# Tuning an antibody against a bacterial heme NO-binding domain

The target is a bacterial heme NO-binding domain-containing protein, possibly just one domain of it. The site spans several helices, a connecting loop and a nearby strand, mixing charged side chains with hydrophobic ones.

Target sequence: MKGIVFNLMEEAVSAEFGEETWDRLLDEAGLDGAYTSLGSYDDAEVVRLVEVASRILGIAPQDVLRWFGQRAMPLLVARYPQFFAPHASTRAFLLTLNSLIHPEVRKLYPGATPPVFDFDTSDSDTLVIGYNSARRLCALAEGFMQGAAAHYGQAARLTQPRCMHDGADKCVFHVQFTA

Starting antibody Fv: VH: QVQLVQSGAEVKKPGSSVKVSCKASGGTLSKYVVGWVRQAPGQGLEWVGSVNPDYDVANYARKFQGRVTITADKSSNIAYMELTSLRFEDTAVYYCARPGDDEYYSNYISRYSAMGVWGQGTTVTVSS VL: QSALTQPPSASGSPGQSVTISCTGTYNEIKNLDTLSWYQQHAGKVPKLMIFEVYFRPSGVPDRFSGSKSGNTASLTVSGLQAEDEADYYCSSLILSKMRLVFGGGTKLTVL

Binder residues carry H: for heavy chain or L: for light, numbered sequentially along each chain; target residues have no prefix. At each step, a script makes swaps in the parent, the best design so far. All structures and outcomes here are computed, not measured.

## CDR-H3 and the edges of the site

Step 1. What happens with H:Y32I/H:Y104P? H:Tyr32 grazes Gly58 and Asp63, while H:Tyr104 rests against Arg157 on the strand.

Result: The pair is predicted to diminish binding. H:Ile32 only brushes Gly58, and H:Pro104 makes no lasting contact. Losing a ring against the arginine may matter, as may proline's constraint on the loop.

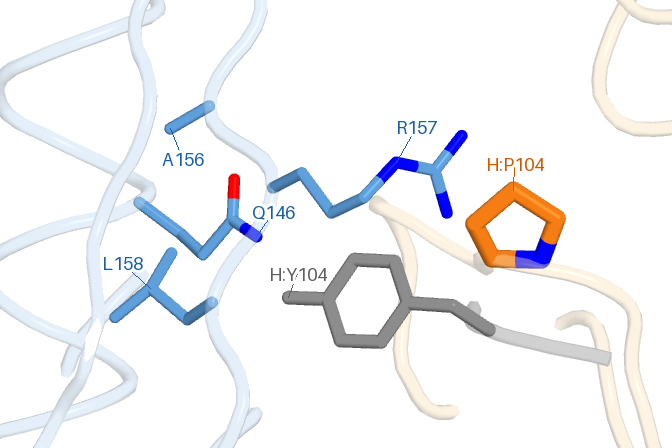
H:Y104P near Arg157 and Leu158, with the old side chain gray, the new one orange and target residues blue. Throughout, dashed lines are the polar contacts of just the one model drawn; the text counts only contacts that most of the models share.

Step 2. How does H:Y112N/L:L95Y fare? H:Tyr112 lies against Ile59 and Asp63, hydrogen bonding to Asp63 and the Ala60 backbone. L:Leu95 touches Glu16.

Result: A large predicted loss, with no reliable pose. Asparagine can hydrogen bond, but probably lacks tyrosine's reach and packing surface. The bulkier L:Tyr95 could also contribute.

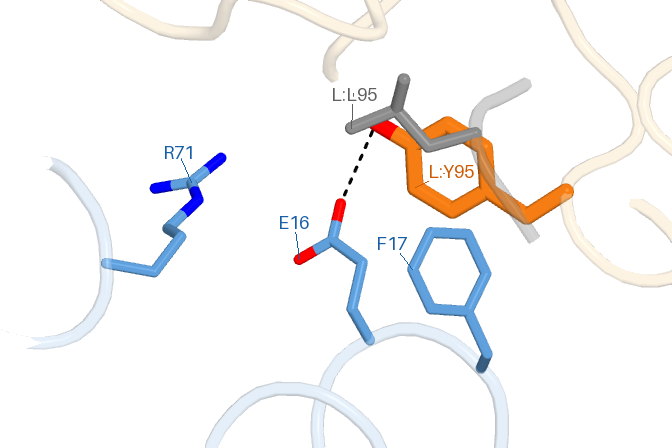
L:L95Y beside Glu16, Phe17 and Arg71.

Step 3. What about H:S106T/L:I29V? H:Ser106 hydrogen bonds to Gln70 through its own backbone, and L:Ile29 has no persistent target contact.

Result: Predicted binding is essentially unchanged, so the parent stays. H:Thr106 keeps the bond, which does not involve its side chain, and L:Val29 remains out of contact.

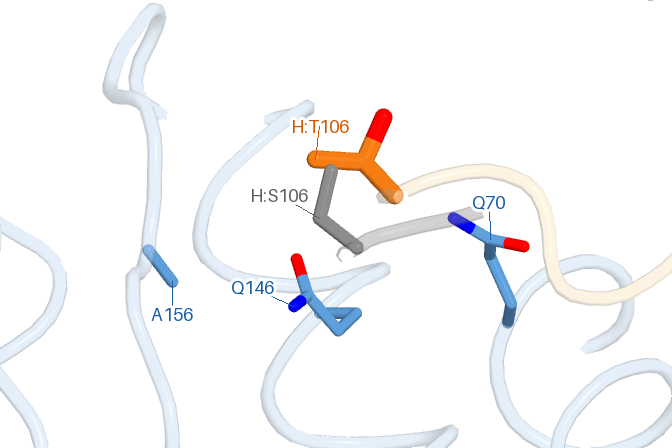
H:S106T near Gln70, Gln146 and Ala156.

## The Gly58 loop and the adjoining helix

Step 4. What does H:V57I/H:Y104H/H:Y112K/L:F55Y do? H:Val57 touches Gly58, H:Tyr104 leans on Arg157, and L:Phe55 skims that same arginine. H:Tyr112 bridges Ile59, Ala60 and Asp63.

Result: These swaps are expected to hurt badly, and the complex cannot be placed with confidence. Lysine might pair with Asp63, but offers no flat ring for Ile59. That is one plausible cause among four changes.

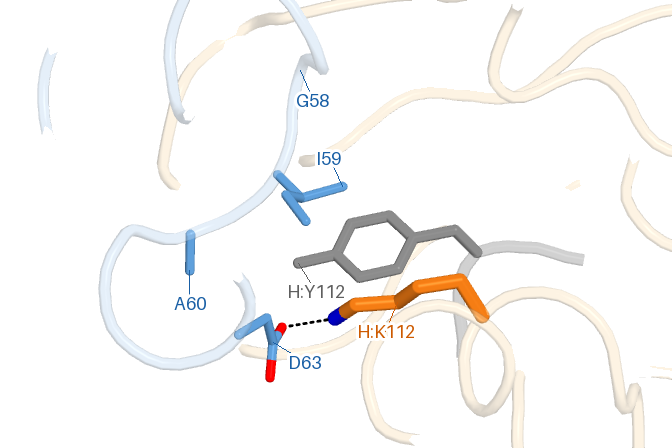
H:Y112K beside Ile59, Ala60 and Asp63.

Step 5. Where does H:I109L/H:Y112R lead? H:Ile109 sits against hydrophobic Ile59 and Trp67, and H:Tyr112 also covers Ile59 while bonding to Ala60 and Asp63.

Result: Affinity is expected to drop sharply, and no dependable pose emerges. Leucine preserves hydrophobic character, so arginine is the likelier culprit. A charge complementary to Asp63 may not replace tyrosine's fit.

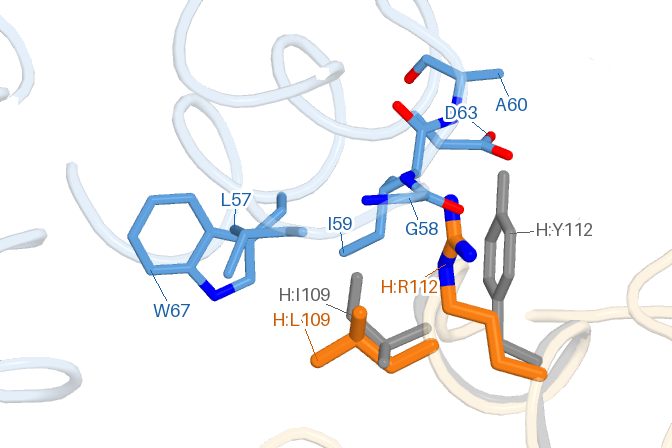
H:I109L/H:Y112R laid onto the parent's pose, near Ile59, Asp63 and Trp67.

Step 6. What comes of H:Y108I/L:D33N? H:Tyr108 contacts Arg66, Glu142 and Gln146, with a hydrogen bond to Glu142. L:Asp33 forms a salt bridge with Arg71.

Result: The model predicts a steep loss and settles on no trustworthy pose. Short, nonpolar isoleucine may suit these polar neighbors poorly, while asparagine removes the charge facing Arg71. The two effects cannot be separated.

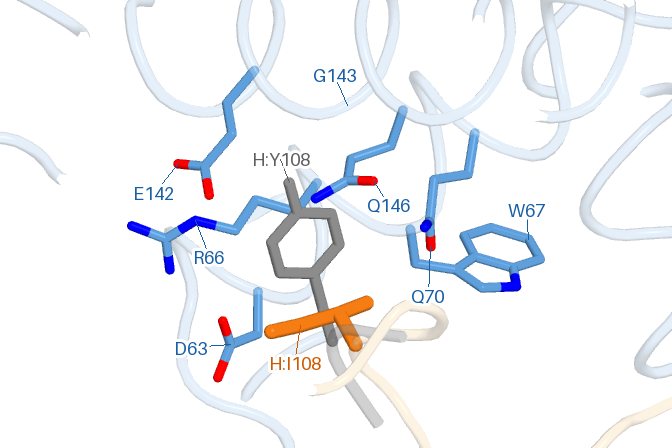
H:Y108I among Arg66, Glu142 and Gln146.

Step 7. How does H:Y112L/L:N31P compare? H:Tyr112 supplies both packing and hydrogen bonds around Ile59, Ala60 and Asp63, whereas L:Asn31 just grazes Arg71.

Result: The swaps are predicted to diminish binding greatly, leaving the pose uncertain. Leucine is hydrophobic but cannot reproduce the hydroxyl's bonding. Proline may also distort CDR-L1.

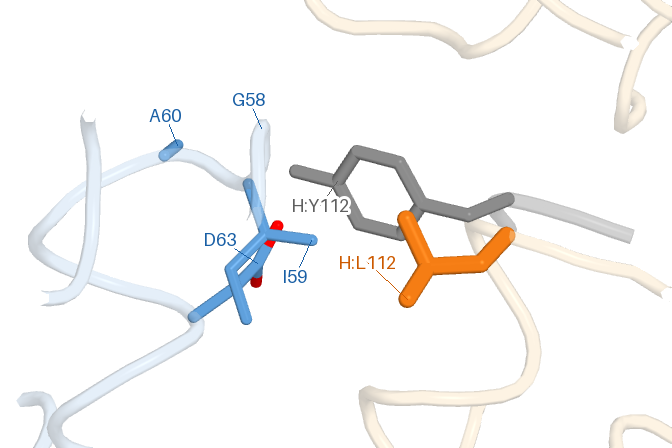
H:Y112L next to Ile59, Ala60 and Asp63.

Step 8. What follows from H:N52Q/H:Y104V/H:Y112E/L:S96Y? H:Asn52 touches Gly58 and hydrogen bonds to its backbone, H:Tyr104 meets Arg157, and H:Tyr112 bonds to Ala60 and Asp63. L:Ser96 lightly brushes Glu16 and Phe17.

Result: A predicted loss, with the antibody in a different pose. H:Gln52 now touches Ala85, H:Glu112 bonds to His87 and the Ala88 backbone, and H:Val104 has no stable partner. L:Tyr96 nestles against Phe83, Pro86, Leu100 and Ile101 and bonds to Thr96. Repulsion between glutamate and Asp63 may help push the binder from its original position.

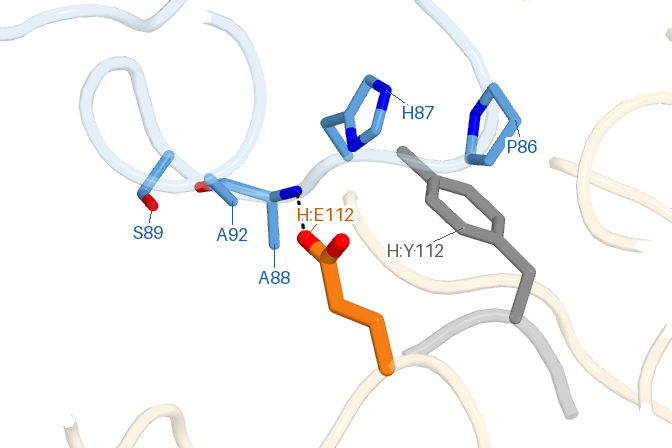
H:Y112E near His87 and Ala88, with the parent laid onto the new pose.

## The Trp67 helix and CDR-H2

Step 9. What is the effect of H:Y108K/H:I109L/L:N31Y/L:R99T? H:Tyr108 spans Arg66, Glu142 and Gln146, and H:Ile109 touches Ile59 and Trp67. L:Asn31 skims Arg71, while L:Arg99 has no regular partner.

Result: The combination is predicted to boost binding and becomes the parent. L:Tyr31 lies against Arg71 and Pro74, H:Lys108 against Arg66, and H:Leu109 against Trp67; L:Thr99 stays out of contact. Elsewhere, H:Tyr55 gains contact with Gly58 and Ile59, the H:Ser106 backbone bonds to Gln146, and L:Asp33 loses its salt bridge.

A broad ring over arginine and proline is a plausible benefit, though no swap can take sole credit. The outcome also shows that H:Tyr108 is replaceable, and it strengthens the suspicion that H:Y112R caused the loss in step 5.

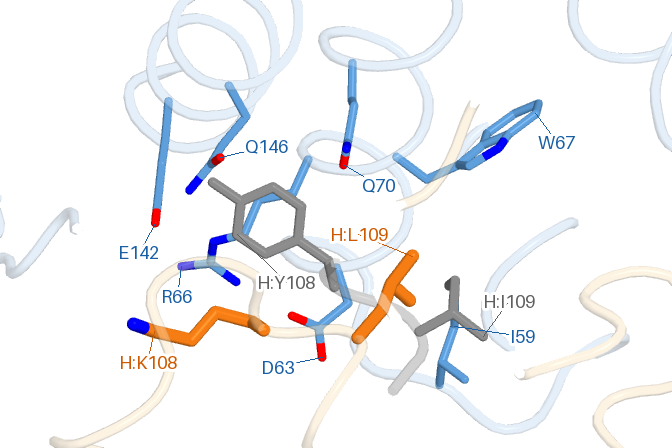
H:Y108K/H:I109L near Arg66, Trp67 and Glu142.

Step 10. How does H:Y55F/H:L109I/L:F55G/L:L95I perform? In this parent, H:Tyr55 covers Gly58, Ile59 and Ala60, and H:Leu109 touches Trp67. L:Phe55 rests on Arg157, and L:Leu95 on Phe17 and Trp67.

Result: This set is expected to reduce affinity. H:Phe55 and H:Ile109 keep their partners, L:Ile95 adds Glu16, and H:Asn107 reaches Arg66. However, L:Gly55 leaves Arg157, while H:Ser106 loses its contacts with Arg157 and Leu158, including a hydrogen bond. A looser grip on the strand seems the likeliest explanation.

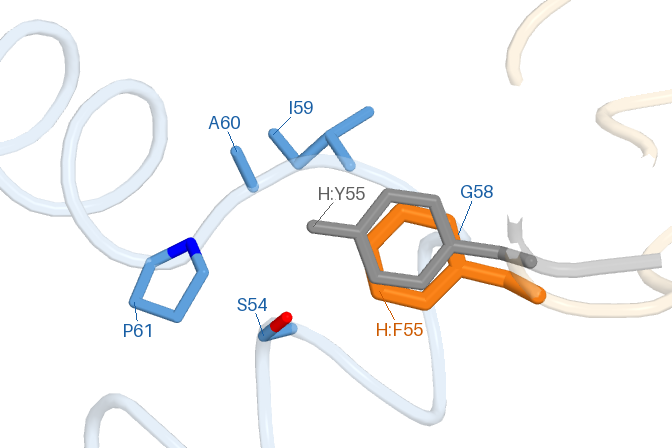
H:Y55F over Gly58, Ile59 and Ala60.

Step 11. What happens with H:Y55T/L:Y54I? H:Tyr55 lies along the loop from Gly58 to Ala60, and L:Tyr54 touches Ala155 on the strand.

Result: Predicted binding falls steeply, and no convincing pose remains. Both swaps trade broad rings for short, branched side chains, which may not reach these small target residues.

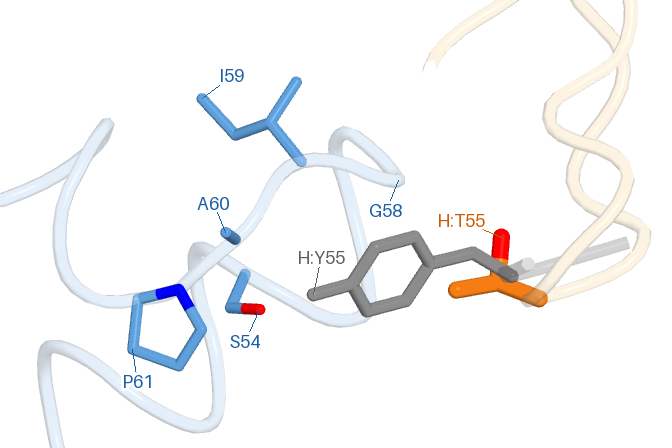
H:Y55T by Gly58, Ile59 and Ala60.

## The light-chain loops

Step 12. What does H:Y55G/L:L32F/L:F51W/L:Y54I bring? H:Tyr55 covers the Gly58 loop, and L:Tyr54 meets Ala155. L:Leu32 only brushes Trp67 and Gln70, as framework residue L:Phe51 does Arg157.

Result: Another large predicted loss, without a credible pose. The same two tyrosines disappear as in step 11, which could account for it. This says little about either new ring.

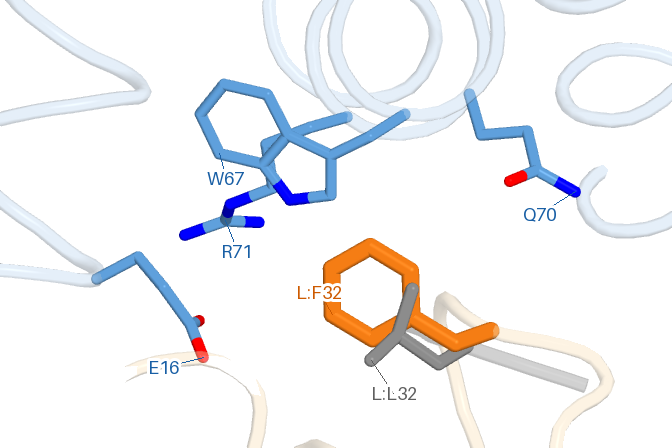
L:L32F near Glu16, Trp67, Gln70 and Arg71.

Step 13. What about H:Y104M/L:L32P/L:F55Y/L:S96K? H:Tyr104 now just skims Arg157, and L:Leu32 grazes Trp67 and Gln70. L:Phe55 leans on Arg157, and L:Ser96 on Phe17.

Result: The swaps are expected to hurt considerably. H:Met104 and L:Pro32 make no lasting contacts, L:Tyr55 shifts to Ala155, and L:Lys96 stays on Phe17. L:Asp33 regains its salt bridge to Arg71, but H:Ser106 loses its bond to the Leu158 backbone. Poorer strand packing or a proline-strained CDR-L1 may contribute, though the contacts do not fully explain so large a drop.

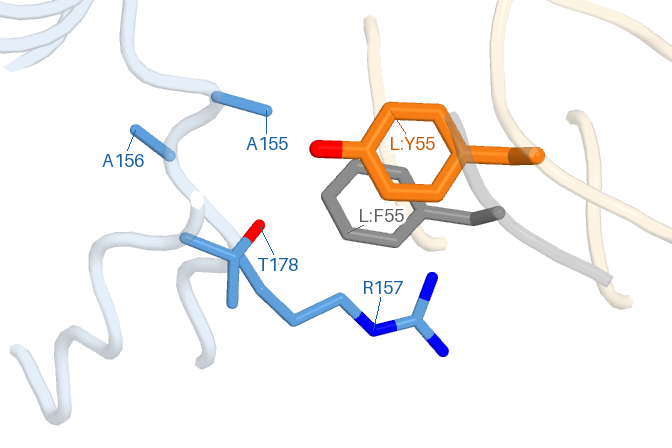
L:F55Y near Ala155, Ala156 and Arg157.

Step 14. Where does H:V33A/L:L32Y lead? H:Val33 has no consistent target contact, and L:Leu32 sits just within reach of Trp67 and Gln70.

Result: The pair is expected to enhance affinity and is carried forward. L:Tyr32 packs against Trp67, Gln70 and Arg71 and hydrogen bonds to Glu16 and Trp67, while H:Ala33 remains out of contact. H:Asn107 picks up Gln146 and H:Leu109 picks up Asp63. Meanwhile, L:Leu95 and L:Ser96 leave Phe17, and L:Met98 leaves Ile59.

Tyrosine probably fills space that leucine left open, with a hydroxyl suited to the polar groups there. An indirect contribution from H:V33A remains possible.

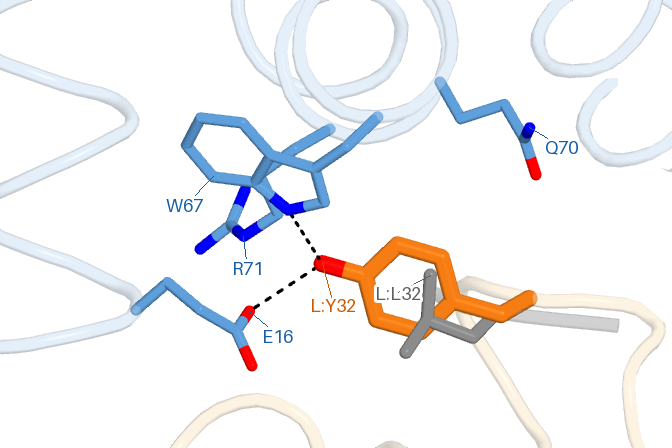
L:L32Y among Glu16, Trp67, Gln70 and Arg71.

Step 15. How does H:N52T/H:V57L/L:F55L/L:S96L fare? H:Asn52 and H:Val57 both touch Gly58, with the asparagine bonding to its backbone. L:Phe55 rests on Arg157, and L:Ser96 touches Glu16 and bonds to it through its own backbone.

Result: A heavy predicted loss, and the pose becomes unreliable. Threonine may be too short for the Gly58 bond, and the leucines may fit their neighbors poorly, but no single cause stands out.

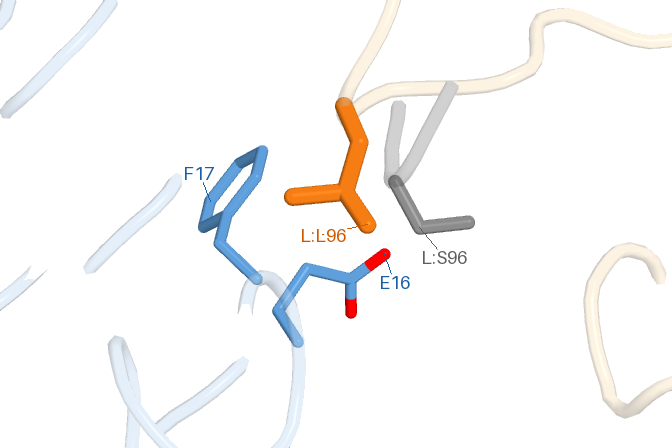
L:S96L laid onto the parent's pose, beside Glu16 and Phe17.

## The whole interface

The best design comes from step 14 and carries H:V33A/H:Y108K/H:I109L/L:N31Y/L:L32Y/L:R99T. It is predicted to bind far better than the start, with a confidently modelled interface.

Final sequence: VH: QVQLVQSGAEVKKPGSSVKVSCKASGGTLSKYAVGWVRQAPGQGLEWVGSVNPDYDVANYARKFQGRVTITADKSSNIAYMELTSLRFEDTAVYYCARPGDDEYYSNKLSRYSAMGVWGQGTTVTVSS VL: QSALTQPPSASGSPGQSVTISCTGTYNEIKYYDTLSWYQQHAGKVPKLMIFEVYFRPSGVPDRFSGSKSGNTASLTVSGLQAEDEADYYCSSLILSKMTLVFGGGTKLTVL

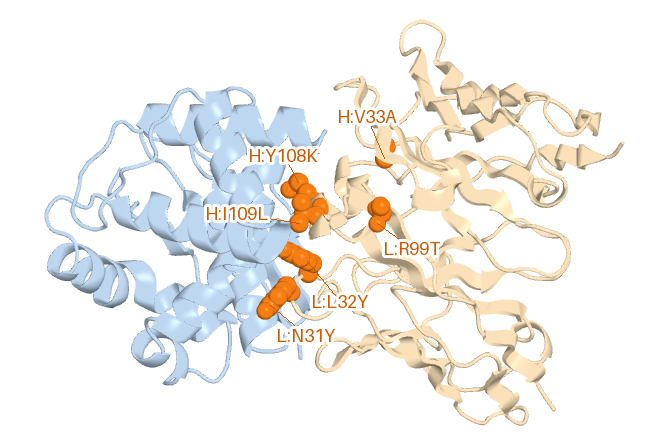
The final complex, with the target pale blue, the binder pale orange and side chains that differ from the start as orange spheres.

The predictions favor tyrosines at L:31 and L:32, covering the helix from Trp67 to Pro74 and bonding to Glu16 and Trp67. Beside them, they favor hydrophobic side chains at H:109 and L:95 against Trp67. Long, charged residues suit the acidic spots: in the final model, H:Lys108 pairs with Glu142 and H:Arg111 with Asp63, although both sit near the like-charged Arg66.

At the Gly58 loop, the predictions favor H:Tyr112 for its combined packing and hydrogen bonding, a ring at H:55, and H:Asn52 for its bond to the target backbone. Along the strand, they favor L:Tyr54 on Ala155, L:Phe55 on Arg157 and H:Ser106 against Leu158.

Changes to avoid are replacing H:Tyr112, shrinking the rings at H:55, L:54 or L:55, and introducing proline into the contact loops. Each appears only in predicted losses, but always alongside other swaps, so individual blame remains an inference.